User: The starting design is an 82-residue minibinder against a bacterial globin-sensor domain-containing protein.

Starting design: ESLEELWERAMRLARRARRRYEKNPDASDEIVLQVVIVIILMMQLIRAIRRGDRKRARAIAEFLISTSEQLIEEFEEIEEEQ

Target: MGQDIFAQLVRGISIGKLKTYQIYEGFKVRAHLHKVNTEILRKAVPRFWARLEEGDEDFAKDLAQAVLVSHLDMITAVLDFLGIPHENGFFAKDMDAKPYFTEGWESRVIEKFRSVYPEALLLFYINHLRWEVLGATEAYVSVSPGPA

Computed backbone of the complex, before any changes:
């Protein structure tokens, strides 16, 4: 059931390591998601490039969600910092989160956390929130970390 | 810059980042994560273009370029220290 794309993906990666992903069912998302550790991702990168060349759009969505779920510590820290109610990184189903994103929130998150979490991951999550929650059609990109 | 020019630049930079990663397979966990993010963005860009969502495609391409440039700079620093 629902395994065709992930079965093709996972055959290129050790079966033992893929059990920690649970990404194929977690992205259909009525169940608990599991973390993907970086060692598994490192070994899988060549397979991810091959999937990109095949143009598998659903794989990218699943991988993006696995990456985010694997960093719930960062997500919860960001949401706590912004004062946004959540249950372990997930919004309550009846909550409208839009009012909590006050002007300048992106730069405040970067300033607060760039020394704690990889900046690329912070920007990825910021853009995820911009696109999926706020409906933005522009990217937020970091300015150089230098003085100007 | 047109979306087509952004697309070409984004893809060129992402392929450069890929080649640098292949030369540095023991790169830090942070760099591995950035490479995975580049792959995700490339596929999201393809989807946005196929769906005709040009504004989102432009946004993704700009982010992909920025991420790829930062990643390449990090590889250059690693290679200089080696």
């Amino acid at each position: 059931m629902g395994q065709d794309i992930f079965a093709q993906l996972v055959r290129g990666i050790s079966i033992g390591k893929l059990k920690t992903y649970q990404i194929y069912e977690g992205f259909k998302v009525r169940a608990h998601l599991h973390k993907v550790n970086t060692e598994i991702l490192r070994k899988a990168v060549p397979r991810f490039w091959a999937r990109l060349e095949e143009g598998d759009e659903d794989f990218a969505k699943d991988l993006a969600q696995a990456v985010l779920v694997s960093h719930l510590d960062m997500i919860t820290a960001v949401l706590d910092f912004l004062g946004i109610p959540h249950e372990n990184g997930f919004f309550a189903k009846d909550m409208d989160a839009k009012p909590y994103f006050t002007e300048g929130w992106e730069s405040r998150v970067i300033e607060k956390f760039r020394s704690v979490y990889p900046e690329a991951l912070l920007l990825f999550y910021i853009n995820h929130l911009r696109w999926e929650v706020l409906g933005a059609t522009e990217a937020y990109v970091s300015v150089s970390p230098g003085p100007a | 810059e047109s979306l087509e020019e952004l697309w070409e630049r984004a893809m060129r930079l992402a392929r450069r980042a890929r080649r640098r990663y292949e030369k540095n397979p023991d790169a830090s966990d942070e760099i591995v994560l950035q490479v995975v993010i580049v792959i995700i963005l490339m596929m999201q860009l393809i989807r946005a273009i196929r769906r005709g969502d040009r504004k989102r495609a432009r946004a993704i391409a700009e982010f992909l370029i920025s991420t790829s440039e930062q990643l390449i700079e990090e590889f250059e620093e690693i290679e200089e220290e080696q």

How does it sit?

Model: The binder's second helix lies along a largely hydrophobic surface, setting Ile37, Ile39 and Ile40 against target residues that include Phe48, Trp49 and Phe124. Its third helix reaches target Trp131 and Val141. The first helix covers target Val45 and Trp49, while binder Asp29 and the backbone of the preceding loop hold target Arg42. All structures and binding effects here are computed from modelled interfaces, not measured.

User: What happens in the first round, with binder isoleucine 60 to tyrosine?

Model: The mutation is predicted to stabilize the complex. Both side chains rest against target Trp131 from the third helix, and binder Phe63 now joins in, so a closer cluster of aromatic rings may be the benefit. This design becomes the baseline, the best so far, on which the next round builds.

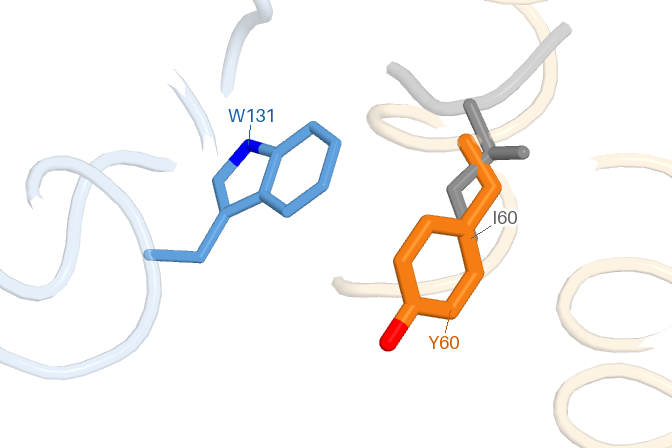
Isoleucine 60 to tyrosine beside target Trp131, with the old side chain gray, the new one orange and the target blue. Only one of the repeated predictions is pictured each time, with dashes for its possible hydrogen bonds; some don't hold up in repeat predictions, and the text doesn't count them.

User: What about glutamine 34 to leucine with serine 66 to asparagine?

Model: Together they are predicted to destabilize the complex, so the baseline stays. Position 34, on the second helix, still meets target Ala120, and position 66, on the third, still meets target Val141. These unchanged contacts do not explain the loss.

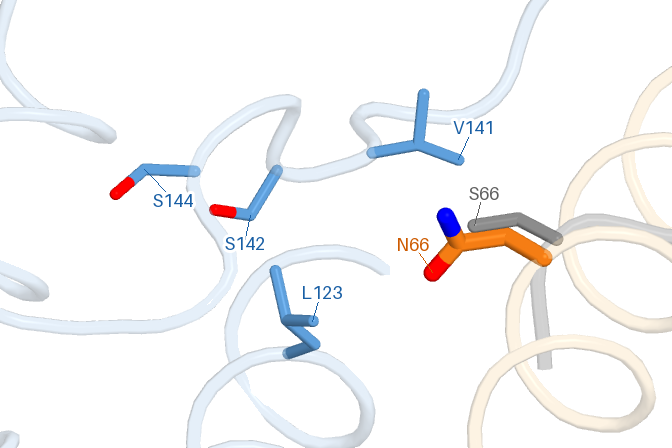
Serine 66 to asparagine near target Leu123, Val141 and Ser142.

User: And isoleucine 37 to lysine with isoleucine 39 to alanine?

Model: A large destabilization is predicted, and neither is kept. In the baseline, Ile37 lies against target Ala120 and Phe124, and Ile39 against target Phe48 and Trp49. The mutant cannot be placed reliably, so its contacts are unknown. Burying a charge and removing hydrophobic bulk could both be costly, but their effects cannot be separated here.

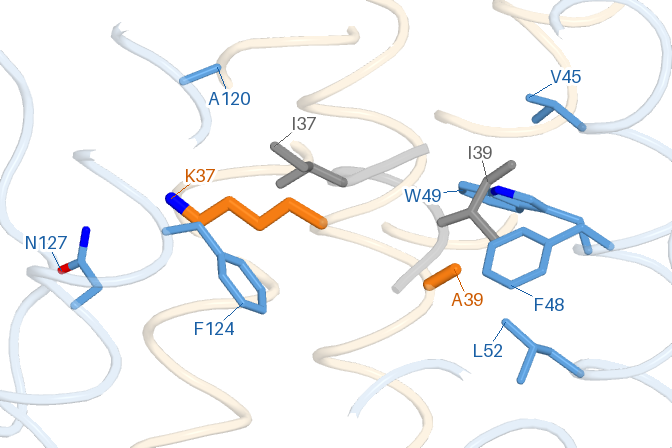
Isoleucine 37 to lysine and isoleucine 39 to alanine, with target Phe48, Trp49, Ala120 and Phe124.

User: How does alanine 59 to glycine fare?

Model: It is predicted to stabilize the complex and joins the baseline. Ala59, on the third helix, leans on target Trp131, whereas glycine only grazes that residue and target Thr137 and Ala139. Glycine usually costs a helix some stability, but losing the methyl group may let this one settle more comfortably against the target.

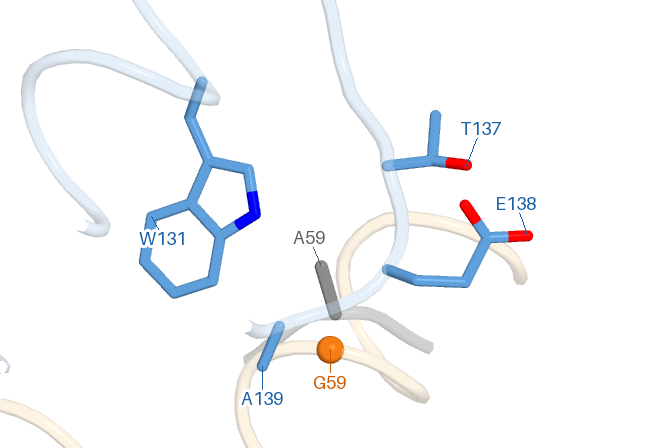
Alanine 59 to glycine beside target Trp131, Thr137, Glu138 and Ala139.

User: What comes of aspartate 26 to glutamate with valine 35 to aspartate?

Model: The prediction is a less stable complex, so both are dropped. Loop residue 26 loses a faint contact with target Arg42, and position 35 on the second helix loses target Val45. Binder Met43 also leaves target Arg51, and binder Glu62 loses its hydrogen bond to the backbone of target Ala139. A carboxylate facing a nonpolar patch is the likelier culprit, though it is not tested alone.

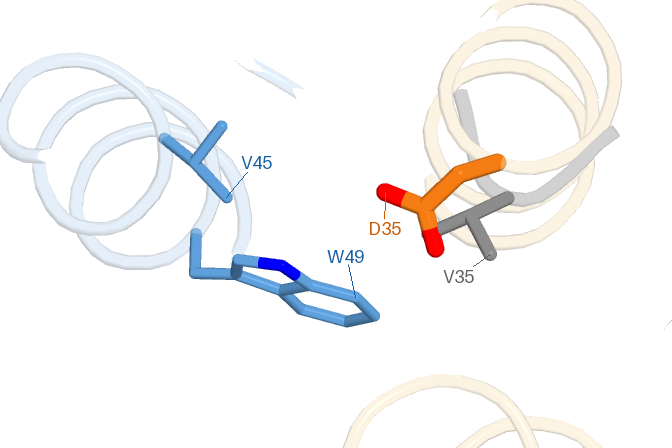
Valine 35 to aspartate near target Val45 and Trp49.

User: What does tyrosine 60 to alanine do?

Model: It is predicted to destabilize the complex, and Tyr60 stays. Alanine scarcely reaches target Trp131. Elsewhere, binder Val35 parts from target Val45, binder Arg56 loses its salt bridge to target Glu132, and the hydrogen bond from binder Glu62 breaks again. Since tyrosine outperforms both isoleucine and alanine, a broad ring here probably helps seat the helix.

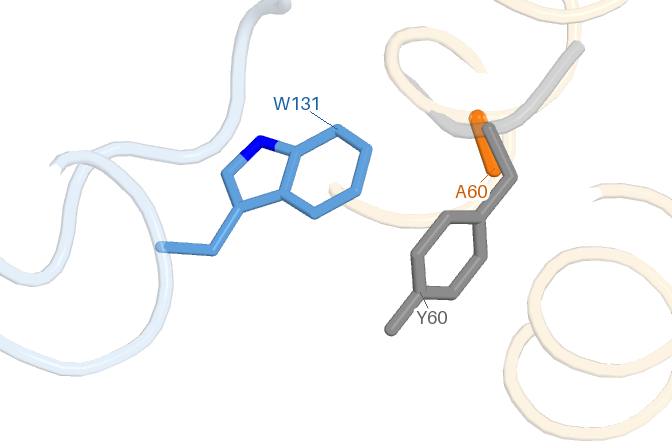
Tyrosine 60 to alanine next to target Trp131.

User: What about arginine 47 to phenylalanine with serine 66 to tyrosine?

Model: This pair is predicted to stabilize the complex, and both enter the baseline. On the second helix, Arg47 contacts target Glu57, while phenylalanine spreads across target Gly55, Asp56, Glu57 and Ala60. Tyr66 keeps serine's contact with target Val141 and adds target Leu123 and Ser142. Both rings seem to cover more surface at the edges of the site, though neither can take the credit alone.

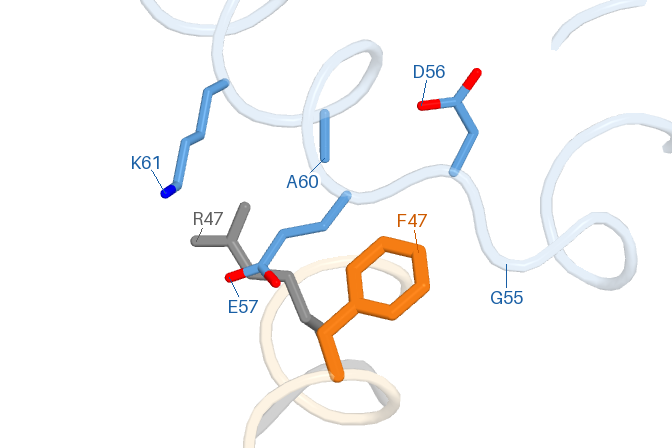
Arginine 47 to phenylalanine with target Gly55, Asp56, Glu57 and Ala60.

User: And isoleucine 37 to leucine?

Model: Destabilization is predicted, so the baseline keeps Ile37. Leucine meets the same target residues, Ala120 and Phe124, which leaves no obvious cause. The two side chains are equal in size but branch differently, suggesting that this spot is sensitive to shape as well as hydrophobicity.

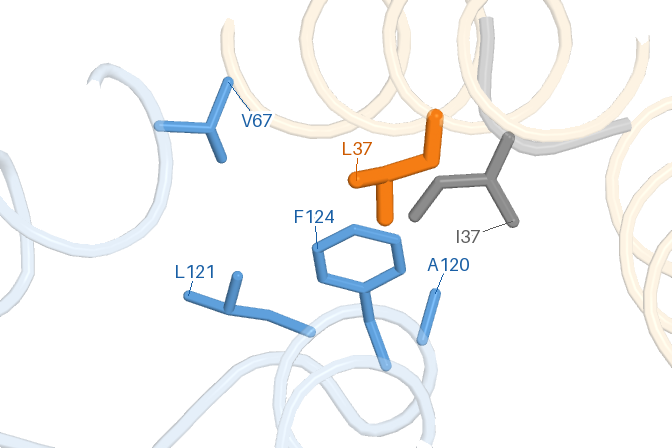
Isoleucine 37 to leucine among target Val67, Ala120, Leu121 and Phe124.

User: How does the round with arginine 50 to asparagine go?

Model: The mutation is predicted to destabilize the complex and is set aside. Arg50, late in the second helix, brushes target Glu53 and Gly55, whereas asparagine lightly meets target Ile13, which may reflect a shifted pose. Binder Val35 gains target Trp49, and binder Tyr66 gains a hydrogen bond to target Glu119, so the contacts offer no clear reason for the loss.

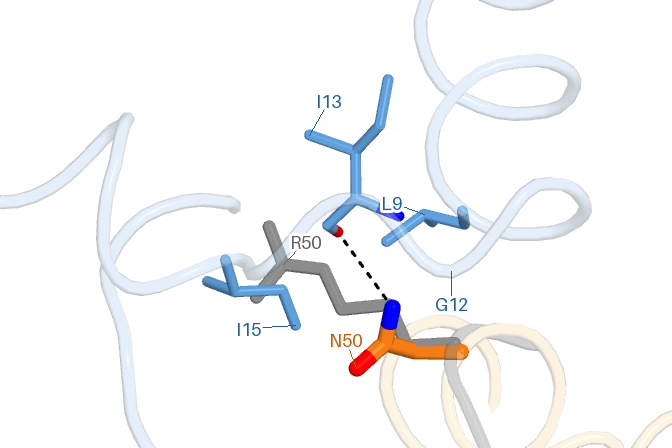
Arginine 50 to asparagine near target Leu9, Gly12, Ile13 and Ile15, with the old binder laid onto the new pose.

User: What follows from valine 32 to leucine with isoleucine 37 to tryptophan?

Model: The complex is predicted to be strongly destabilized, and the baseline stands. Leu32, early in the second helix, keeps valine's contacts with target Thr38, Leu41 and Arg42. Trp37 retains target Phe124 but trades target Ala120 for Val67 and Leu68. Binder Leu33, Val35 and Ile40 lose target Leu121, Val45 and Phe124 respectively, although binder Arg50 gains a salt bridge to target Glu53. The bulky indole plausibly pries the helix out of place.

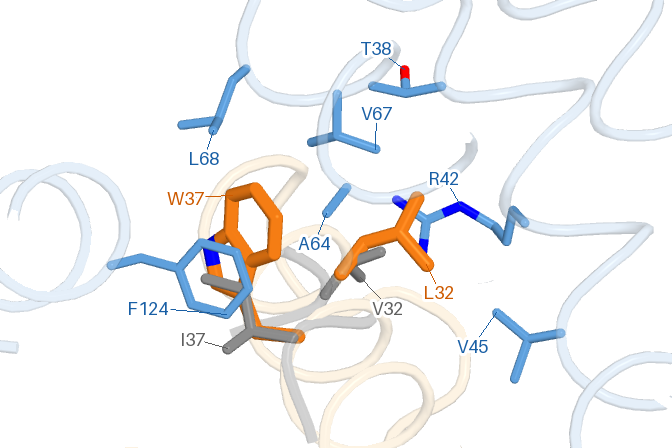
Valine 32 to leucine and isoleucine 37 to tryptophan, with target Thr38, Arg42, Val67, Leu68 and Phe124.

User: And valine 32 to leucine with arginine 18 to lysine?

Model: Predicted stability is about the same, and neither is adopted. On the first helix, lysine lies against target Trp49 as arginine does. Leu32 keeps target Leu41 and Arg42 but loses Thr38. Its apparent harmlessness here points to tryptophan as the main problem in the previous round.

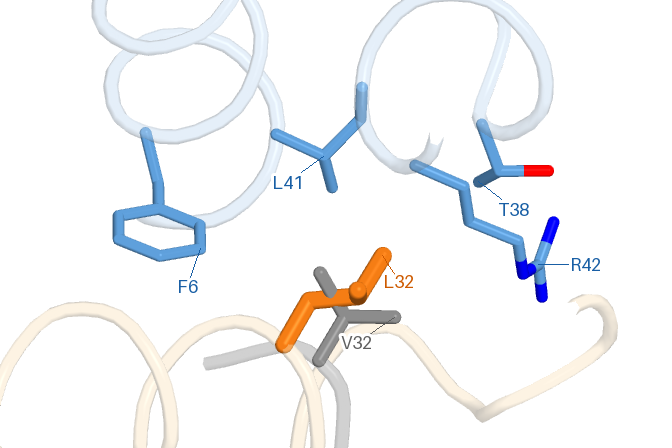
Valine 32 to leucine near target Phe6, Thr38, Leu41 and Arg42.

User: What about glutamine 34 to alanine with arginine 56 to histidine?

Model: These are predicted to stabilize the complex, and both are carried forward. Ala34 only skims target Ala120, where glutamine makes fuller contact. On the third helix, His56 rests against target Thr137, giving up arginine's contact with target Trp131 and salt bridge to Glu132. Binder Tyr66 meanwhile meets target Glu119 and hydrogen-bonds to it. Shorter side chains may allow better seating, but either mutation could be responsible.

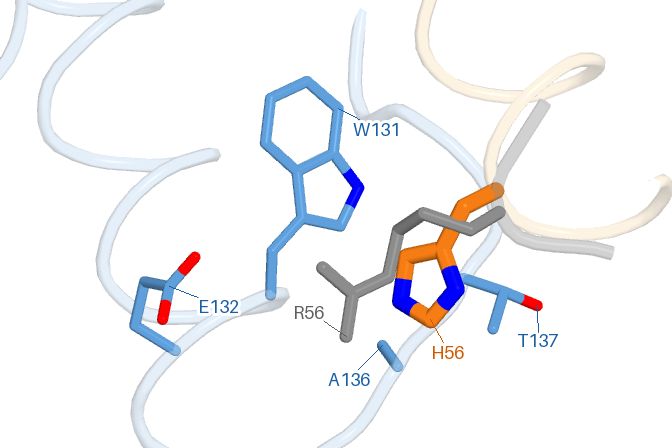
Arginine 56 to histidine with target Trp131, Glu132, Ala136 and Thr137.

User: What does arginine 18 to lysine do alongside threonine 67 to isoleucine?

Model: The pair leaves predicted stability essentially unchanged, so the baseline holds. Lys18 again preserves the contact with target Trp49. Ile67 reaches target Ala120 from the third helix, where threonine has no consistent partner, but the added contact brings no evident gain.

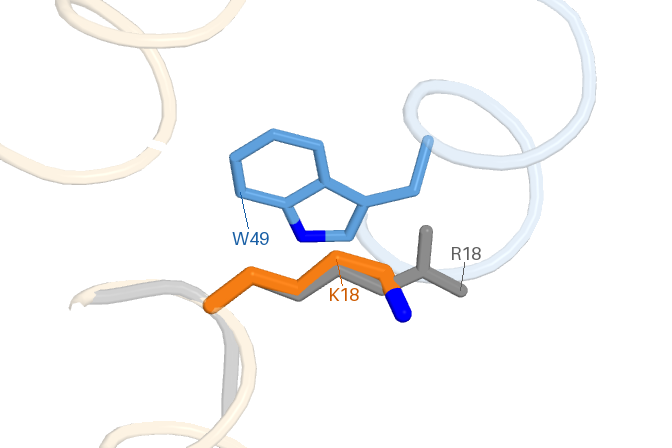
Arginine 18 to lysine beside target Trp49.

User: And valine 32 to leucine with methionine 43 to alanine?

Model: The complex is predicted to be about as stable as before, and neither is kept. Leu32 adds target Leu41 to the Thr38 and Arg42 that valine now contacts. Met43, on the second helix, lies against target Leu52, Phe59 and Ala60, while alanine only just reaches Leu52 and Ala60. Binder Val35 also loses target Val45. The effects could cancel, or both could be small.

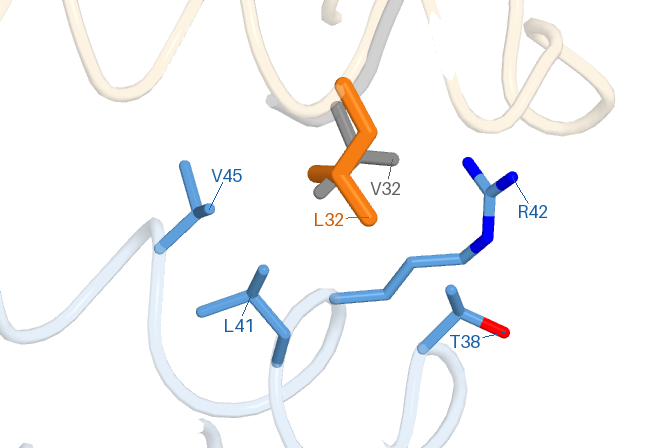
Valine 32 to leucine with target Thr38, Leu41, Arg42 and Val45.

User: How does histidine 56 to leucine turn out?

Model: It is predicted to be neutral, so His56 remains. Leucine contacts target Trp131 in place of Thr137. This position seems able to use either neighbor about equally well.

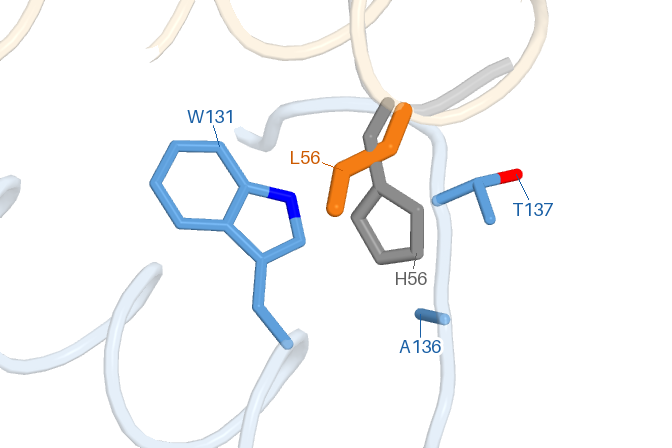
Histidine 56 to leucine near target Trp131, Ala136 and Thr137.

User: What happens with alanine 34 to phenylalanine and isoleucine 37 to glutamate?

Model: They are predicted to destabilize the complex severely and are discarded. Phe34 makes fuller contact with target Ala120 and adds Pro118, but Glu37 loses target Ala120, keeping only Phe124. Binder Leu33 leaves target Leu121, and binder Glu62 and Tyr66 lose their hydrogen bonds to the target. A charge in a hydrophobic site is the likely cause, consistent with the Lys37 round, though Phe34 may contribute.

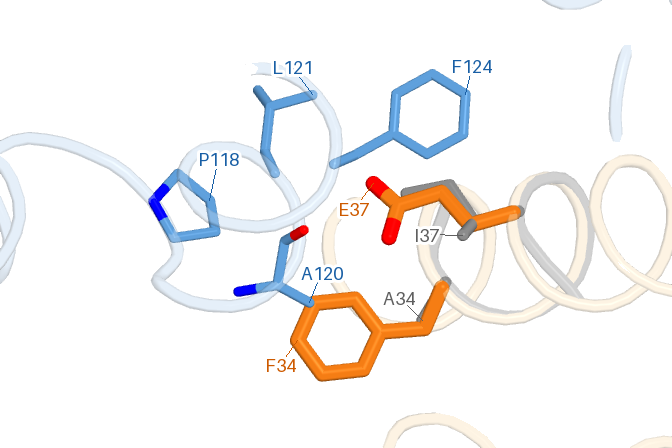
Alanine 34 to phenylalanine and isoleucine 37 to glutamate, with target Pro118, Ala120, Leu121 and Phe124.

User: And leucine 33 to isoleucine?

Model: No real change in stability is predicted, and Leu33 stays. Isoleucine keeps target Leu121 and loses target His71. Branching appears to matter less here than at position 37, one helical turn away.

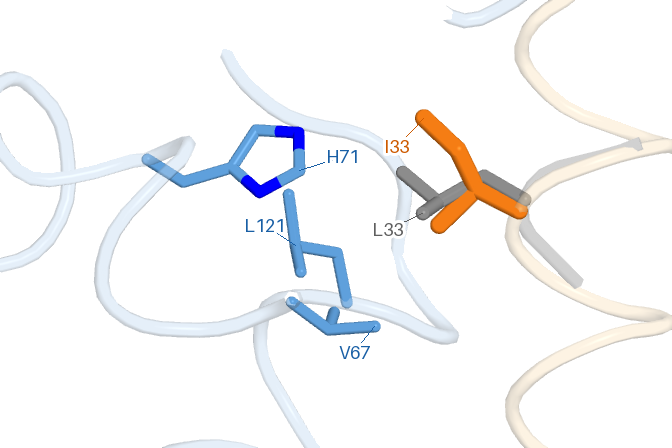
Leucine 33 to isoleucine among target Val67, His71 and Leu121.

User: What about methionine 43 to alanine by itself?

Model: Predicted stability holds roughly level, and the baseline is unchanged. Alanine again loses target Phe59 and keeps only a light touch on Leu52 and Ala60, while binder Tyr66 loses target Val143. Methionine therefore seems to contribute less than its contacts suggest.

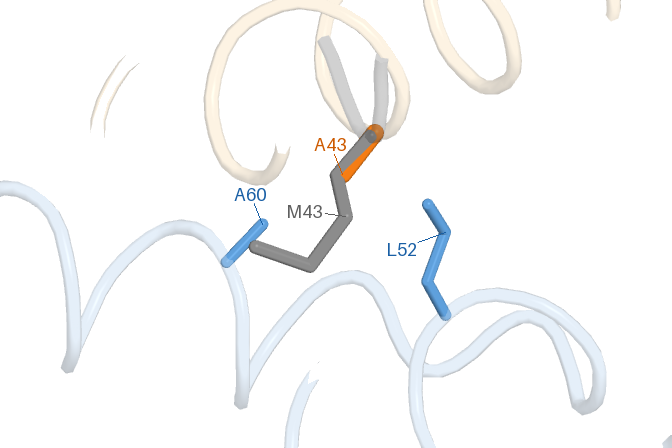
Methionine 43 to alanine near target Leu52 and Ala60, with the old binder laid onto the new pose.

User: Which design is best overall?

Model: It is the baseline carrying Ala34, Phe47, His56, Gly59, Tyr60 and Tyr66. It is predicted to form a far more stable complex than the starting design, and its interface is modelled with confidence.

Final design: ESLEELWERAMRLARRARRRYEKNPDASDEIVLAVVIVIILMMQLIFAIRRGDRKHARGYAEFLIYTSEQLIEEFEEIEEEQ

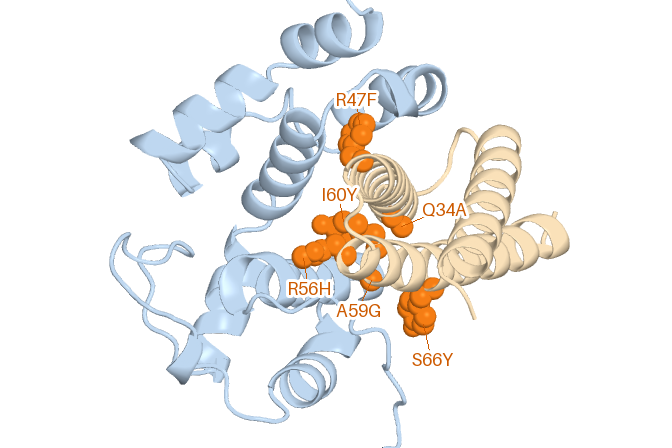
The whole final complex, with the target pale blue, the binder pale orange and side chains that differ from the start as orange spheres.

User: What does this target want from a binder?

Model: The predictions favor a hydrophobic second helix, with isoleucine at 37 against target Ala120 and Phe124. Even leucine does worse, and every pairing that puts a charge or tryptophan there does far worse. Nonpolar Val35 and Ile39, facing target Val45, Phe48 and Trp49, also look worth keeping, though that evidence comes from paired mutations.

Around this core they favor aromatic rings: binder Tyr60 on target Trp131, with a small Gly59 beside it, and, as a pair, binder Phe47 over target Gly55 to Glu57 and binder Tyr66 by target Leu123 and Val141. Binder Ala34 and His56 are favored together, and arginine is preferred to asparagine at 50. Binder Asp29, Ile40 and Phe63 contact the target in both the starting and final designs but are untested.

There is some predicted freedom at binder positions 18, 32, 33, 43 and 67, and leucine can replace histidine at 56. The changes to avoid are adding charge to the hydrophobic face, reshaping position 37 and removing the ring at position 60.